The target is a halobacterial output domain-containing protein from Natrialbaceae, a family of salt-loving archaea. The site in question is an exposed beta strand, together with the helix and loops beside it.

Target sequence: MTELSDGTGDDVIRRQLNPERDDPASQLAEVVADLTDDEPLNLTPVYGCIDTLIADLFSSPPPDEADACIAFDYEGYRIRVQQDGTTTLRELSA

Starting design, a 64-residue minibinder: SNNPFVFLVRARPPEAPEKPLNARFLNEARARRFADLFRREGATVEFRRIPTRFRDEILRFFSQ

Backbone model:
Amino acid sequence: MTELSDGTGDDVIRRQLNPERDDPASQLAEVVADLTDDEPLNLTPVYGCIDTLIADLFSSPPPDEADACIAFDYEGYRIRVQQDGTTTLRELSA
Amino acid sequence: SNNPFVFLVRARPPEAPEKPLNARFLNEARARRFADLFRREGATVEFRRIPTRFRDEILRFFSQ
Repeated sequence: MTELSDGTGDDVIRRQLNPERDDPASQLAEVVADLTDDEPLNLTPVYGCIDTLIADLFSSPPPDEADACIAFDYEGYRIRVQQDGTTTLRELSA
Repeated sequence: SNNPFVFLVRARPPEAPEKPLNARFLNEARARRFADLFRREGATVEFRRIPTRFRDEILRFFSQ
């Protein structure tokens, strides 16, 4: 499976979201809470439009070639989500 | 691959233009739906169609 490189491997964390669930914002919050040793309720809420866009991304499972990838910053991480749920998090420096 | 182009979208919400949402699509209709959604929300949207072979340019745009 070919994945776009983001130019460095430092602090790259890989997680798998479940695209068959309808709660991508909750899944992201759980992942970040685990990384920061915090509770999901203590984190900034994921923007509602991001939740909707990721849910739309997962509602059309990818063909043999990945169709789409969305990237955004959340809670000090640069997050990339692919259509199959493959997710990477990079800790933002500075 | 049947996709000679990729479609890159960067949306900057008016309340947080320094925190853009970046997306890459292989399907033009999905890319335009993403762009239209954010334009309706008042965001500034950049839309680019780039040949798939231009990997470095695609990576730079998506990585911002």

All structures here are computer models, and every effect on binding is predicted from them rather than measured.

At the start, the binder's second strand lies along the target's, with binder N22, R24 and L26 making backbone hydrogen bonds to target A71, C69 and D67. The binder's first helix covers target C49, L53 and D56, while its second reaches target R78 and R80. Each candidate is made from the running best, initially this design, and compared with it.

The first candidate is R24L, at the strand residue whose backbone pairs with target C69. The modelled interface deteriorates sharply, and the starting design stays. No reliable bound arrangement emerges, so the contacts offer no explanation; leucine could in principle make the same backbone bond.

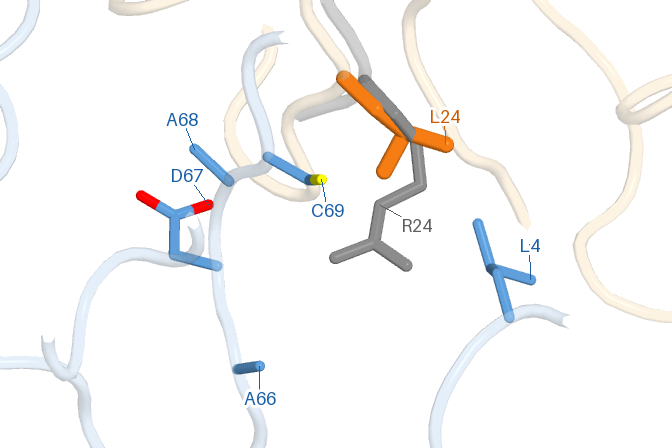
R24L laid onto the earlier design's pose near target D67, A68 and C69, with the old side chain gray, the new one orange and target residues blue. Throughout, dashed lines are the polar contacts of just the one model drawn; only those that persist from model to model count as bonds in the text.

F38A shrinks a first-helix residue that rests against target C49 and L53. The modelled interface improves greatly, making this the running best. Alanine still touches L53, while binder P13, A16 and R33 gain contacts with target C49, Y47 and S60, respectively. Binder R30 loses its hydrogen bond to the backbone of target D56. The bulky ring may have kept the binder's nearby loop from settling onto the target.

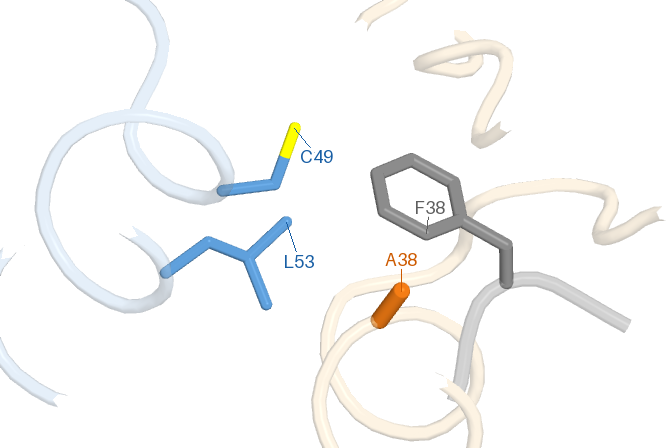
F38A beside target C49 and L53.

A23V enlarges a strand residue that sits on target I70. Here the modelled interface deteriorates. Valine keeps that contact and binder F25 gains one with target L57, so the cause is not obvious. A branched side chain may fit this spot less comfortably than a methyl group.

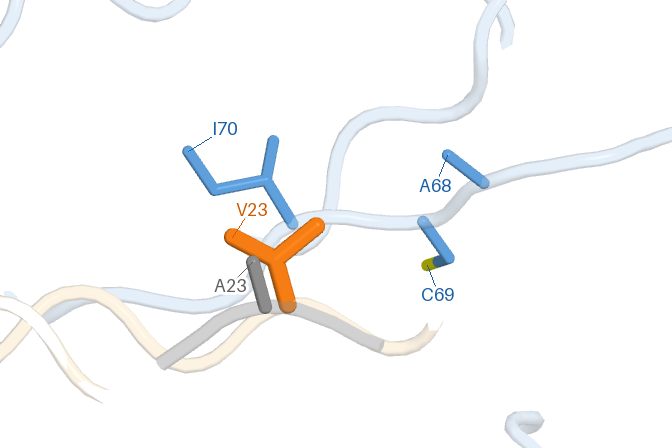
A23V with target A68, C69 and I70.

A16W puts a large ring at a loop position touching target Y47. The modelled interface is essentially unchanged, and alanine stays. Tryptophan reaches target T44 as well as Y47, but the extra surface apparently adds little.

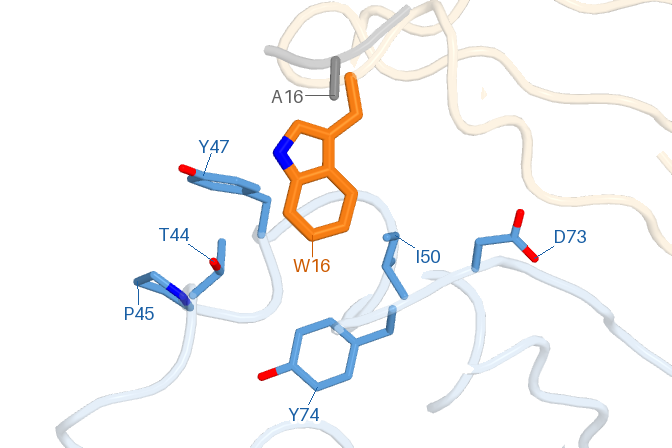
A16W near target T44, P45 and Y47.

R24L is now tried with F38A in place, the arginine still pairing with target C69 through its backbone. The modelled interface improves, and F38A/R24L becomes the running best. Leucine preserves the pairing and meets target M1, while binder P13 gains target I50. These nonpolar contacts may only become available once F38A has changed how the binder sits. An edit's effect can depend heavily on the sequence around it.

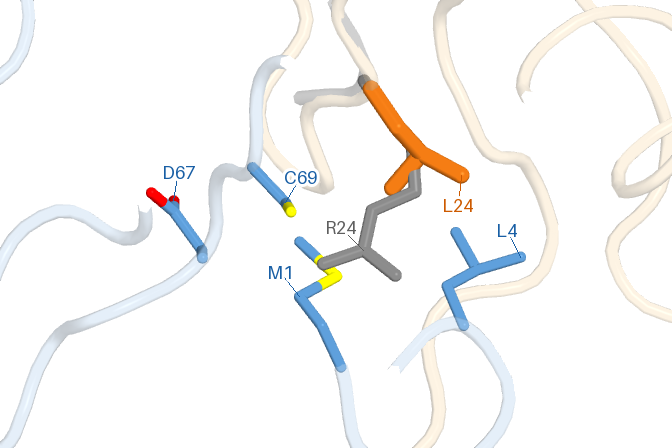
R24L with target M1, L4, D67 and C69.

In the second helix, I58M replaces a residue that only grazes target L4. The modelled interface deteriorates. Methionine finds no lasting contact, binder F62 loses target I70, and binder S63 loses its backbone hydrogen bond to target R78. Isoleucine probably helps position the end of this helix, despite touching so little of the target itself.

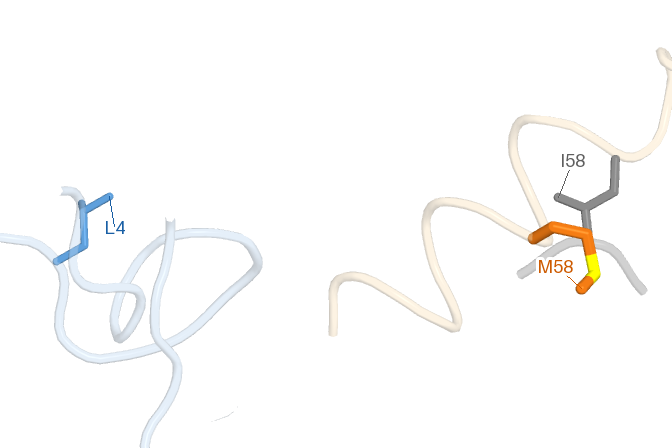
I58M near target L4.

P13F/L37Y/L59Y introduces three aromatic rings. Binder P13 lies against target C49 and I50, binder L37 against target T52, L53 and D56, and binder L59 against target L4. The result is a severe deterioration of the modelled interface, with no dependable placement of the binder. Crowding against the target helix is plausible, but no single edit can be blamed.

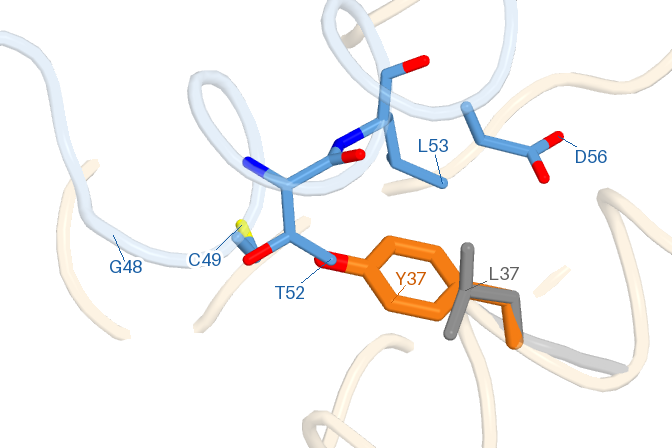
L37Y laid onto the earlier design's pose, with target C49, T52, L53 and D56.

L59E places a negative charge on the second helix where leucine touches target L4. The modelled interface holds about level, and the edit is not kept. Glutamate also touches L4, suggesting that this contact does not require a hydrophobic residue.

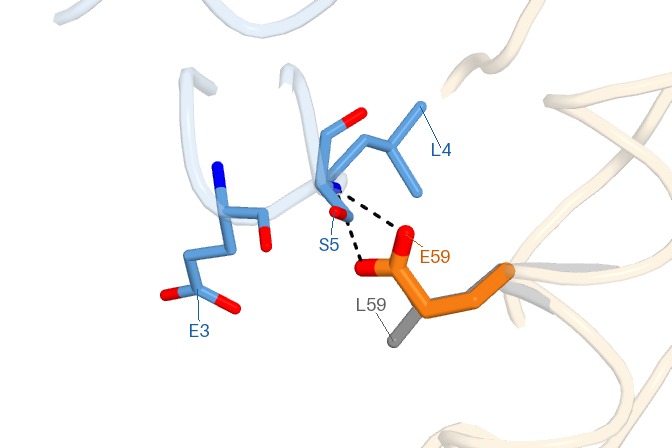
L59E beside target E3, L4 and S5.

F62M exchanges a second-helix ring that spans target L4, C69, I70, A71 and R80 for a flexible chain. Little changes in how the modelled interface fares, and phenylalanine remains. Methionine merely brushes target C69, A71 and R80, so the ring's broad footprint may matter less than it appears to.

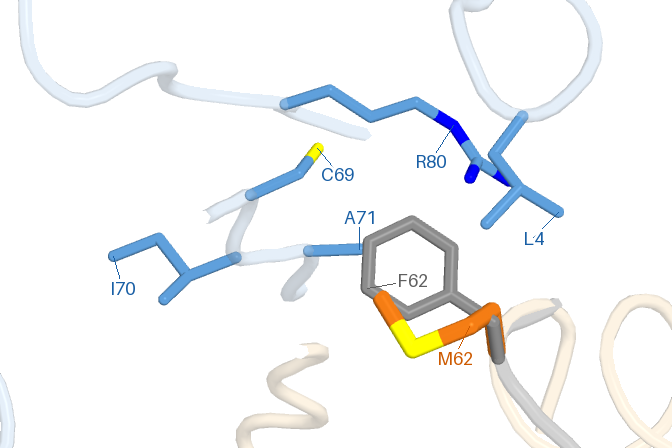
F62M with target L4, C69, I70, A71 and R80.

L37A trims the first-helix leucine lying across target T52, L53 and D56. The modelled interface deteriorates steeply, and the binder no longer docks convincingly. This leucine likely supplies essential packing between the two helices. Alanine thus has opposite effects at neighbouring binder positions 37 and 38.

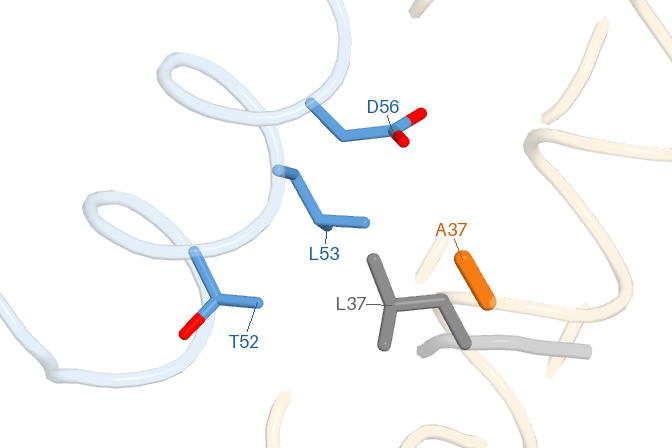
L37A facing target T52, L53 and D56.

L26K/F34M/L59M alters three separate patches: binder L26 touches target M1 and D67, binder F34 touches target L53 and I70, and binder L59 touches target L4. The modelled interface comes out much the same, so none is carried forward. Lysine retains its predecessor's contacts, including the backbone bond to target D67, and binder M59 still meets target L4. Binder M34 keeps target L53 but loses I70. Each edit may be tolerated, or their effects may cancel.

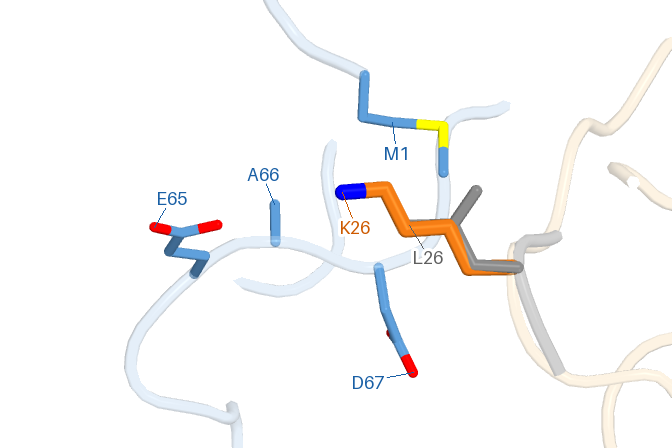
L26K near target M1, E65, A66 and D67.

L59F tries an aromatic ring in place of the leucine touching target L4. The modelled interface neither improves nor deteriorates appreciably, and leucine stays. Phenylalanine makes no consistent target contact, which suggests that this position contributes little.

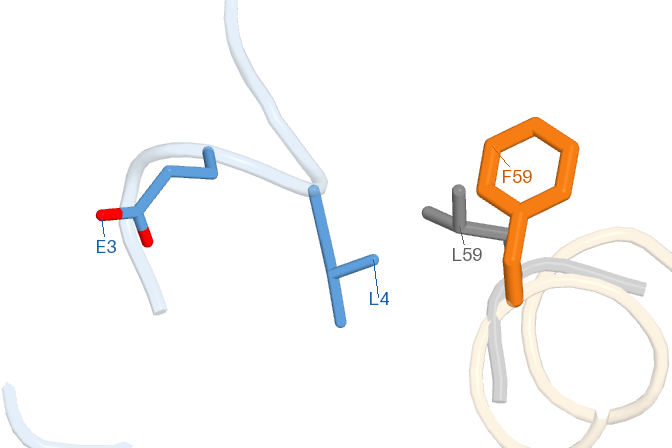
L59F near target E3 and L4.

R30N removes a first-helix arginine that, in the running best, forms a salt bridge with target D67. The modelled interface holds steady, leaving the running best as it is. Asparagine hydrogen-bonds to D67, as does the backbone of binder N27, while binder F34 loses target I70. The new polar contacts may make up for the lost charge pair.

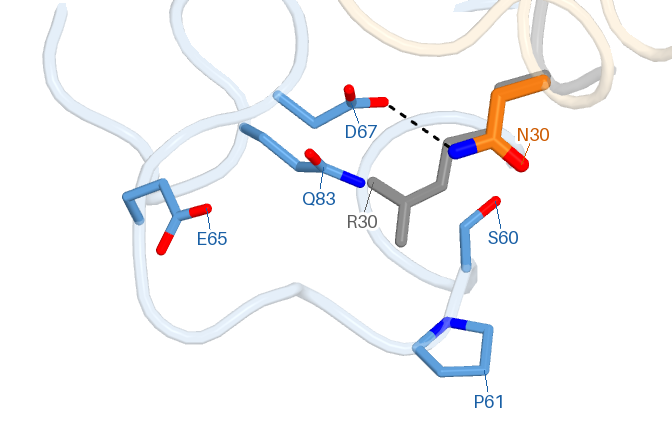
R30N with target S60, E65 and D67.

P13K/F25Y/F62N makes three nonpolar positions more polar. Binder P13 meets target C49 and I50, binder F25 meets target A68, and binder F62 covers the patch around target A71. The modelled interface deteriorates drastically, leaving no trustworthy complex to inspect. Burying polar groups without partners could be responsible, although the three effects cannot be separated.

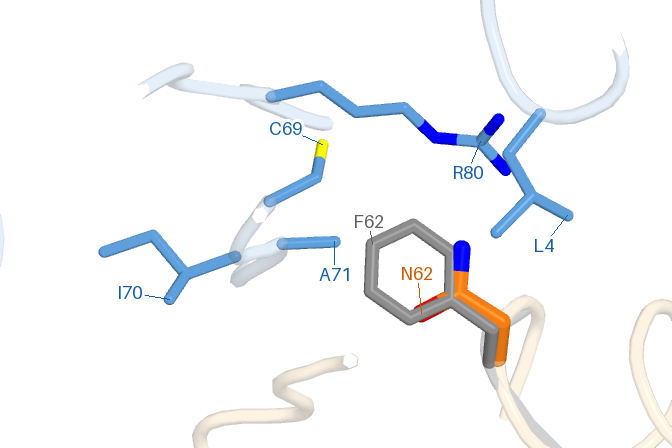
F62N laid onto the earlier design's pose, with target C69, I70, A71 and R80.

L37K puts a positive charge where leucine contacts target T52, L53 and D56. With this edit, the modelled interface deteriorates. Lysine retains only L53 and forms no salt bridge with the nearby D56. Together with L37A, this suggests that the spot calls for leucine's nonpolar bulk.

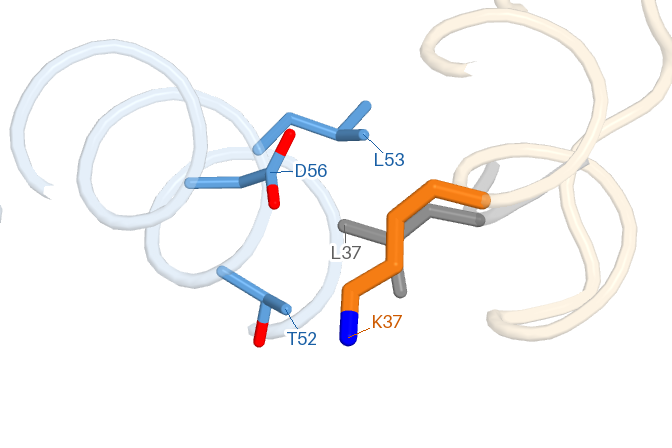
L37K facing target T52, L53 and D56.

E15W replaces a loop glutamate that leans on target Y47. The modelled interface deteriorates. Tryptophan still touches Y47, but binder A16 loses that contact and binder P13 loses target I50. The large ring seems to displace its neighbours in the loop.

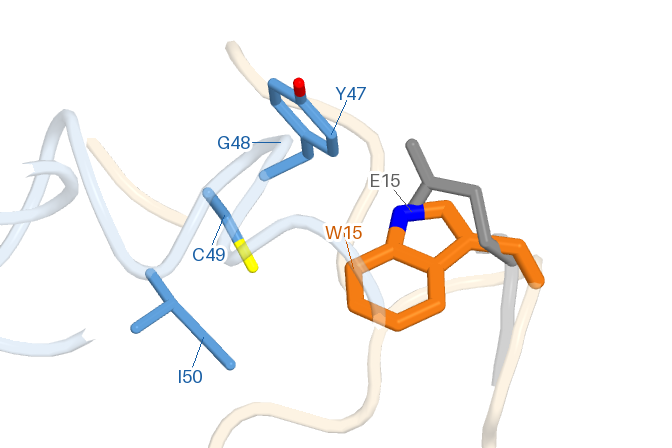
E15W beside target Y47, G48, C49 and I50.

L24R/N27I/R30S edits the stretch from the second strand into the first helix. Binder L24 touches target M1 and pairs with target C69, binder N27 skims target D67, and binder R30 forms a salt bridge with that same aspartate. The modelled interface improves, and all three edits are kept.

The restored R24 keeps the strand pairing, takes over the salt bridge to target D67 and hydrogen-bonds to its backbone. Binder I27 nestles against target P63, E65 and A66, while binder S30 lightly touches target P62, P63 and A66. The backbone bond from binder L26 shifts from target D67 to A66. The gain plausibly comes from adding packing while retaining a charge partner for D67, though it can only be credited to the group.

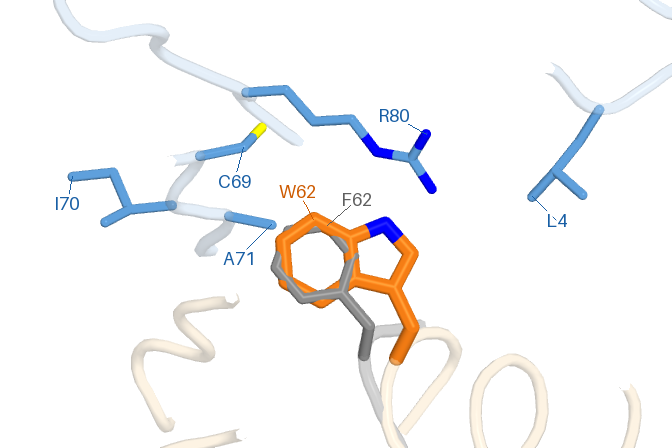
F62W with target L4, C69, I70, A71 and R80.



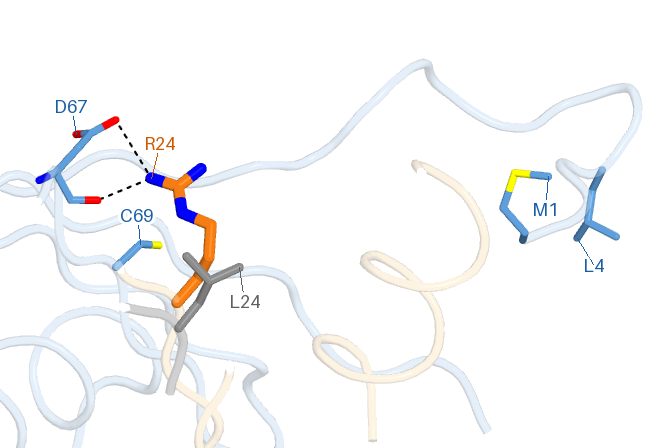
L24R with target M1, L4, D67 and C69.

The candidate immediately preceding that triple edit, also made from F38A/R24L, is F62W, which enlarges the ring lying on target L4, C69, I70, A71 and R80. It leaves the modelled interface about the same and is not kept. Tryptophan retains all those contacts except L4, suggesting room for different large side chains.

The best design overall is the starting sequence with N27I/R30S/F38A, and its modelled interface is greatly improved over the start.

Final sequence: SNNPFVFLVRARPPEAPEKPLNARFLIEASARRFADLARREGATVEFRRIPTRFRDEILRFFSQ

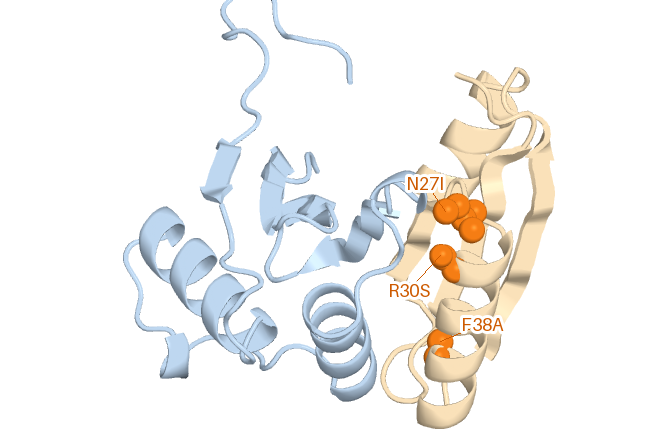
The final complex, with the target pale blue, the binder pale orange and the side chains changed by N27I/R30S/F38A as orange spheres.

The predictions favor a binder that pairs its backbone with the target, through binder N22, R24 and L26, and sets nonpolar residues alongside: binder L21, a small A23, F25 and F34 cover target I50, L53, A68, I70 and F72. Against the target helix, they favor leucine at binder position 37 and a small residue at 38, with the binder's P13, E15 and A16 resting around target Y47. In the best model, binder arginines 24 and 33 pair with target D67 and D56, and binder I27 packs beside target P63.

Binder position 59 accepts varied side chains, and position 62 accepts several large nonpolar ones. The predictions disfavor extra bulk at binder positions 15, 23 and 38, alanine or lysine at 37, and methionine at 58. Leucine at 24 is favored only once position 38 has been made small.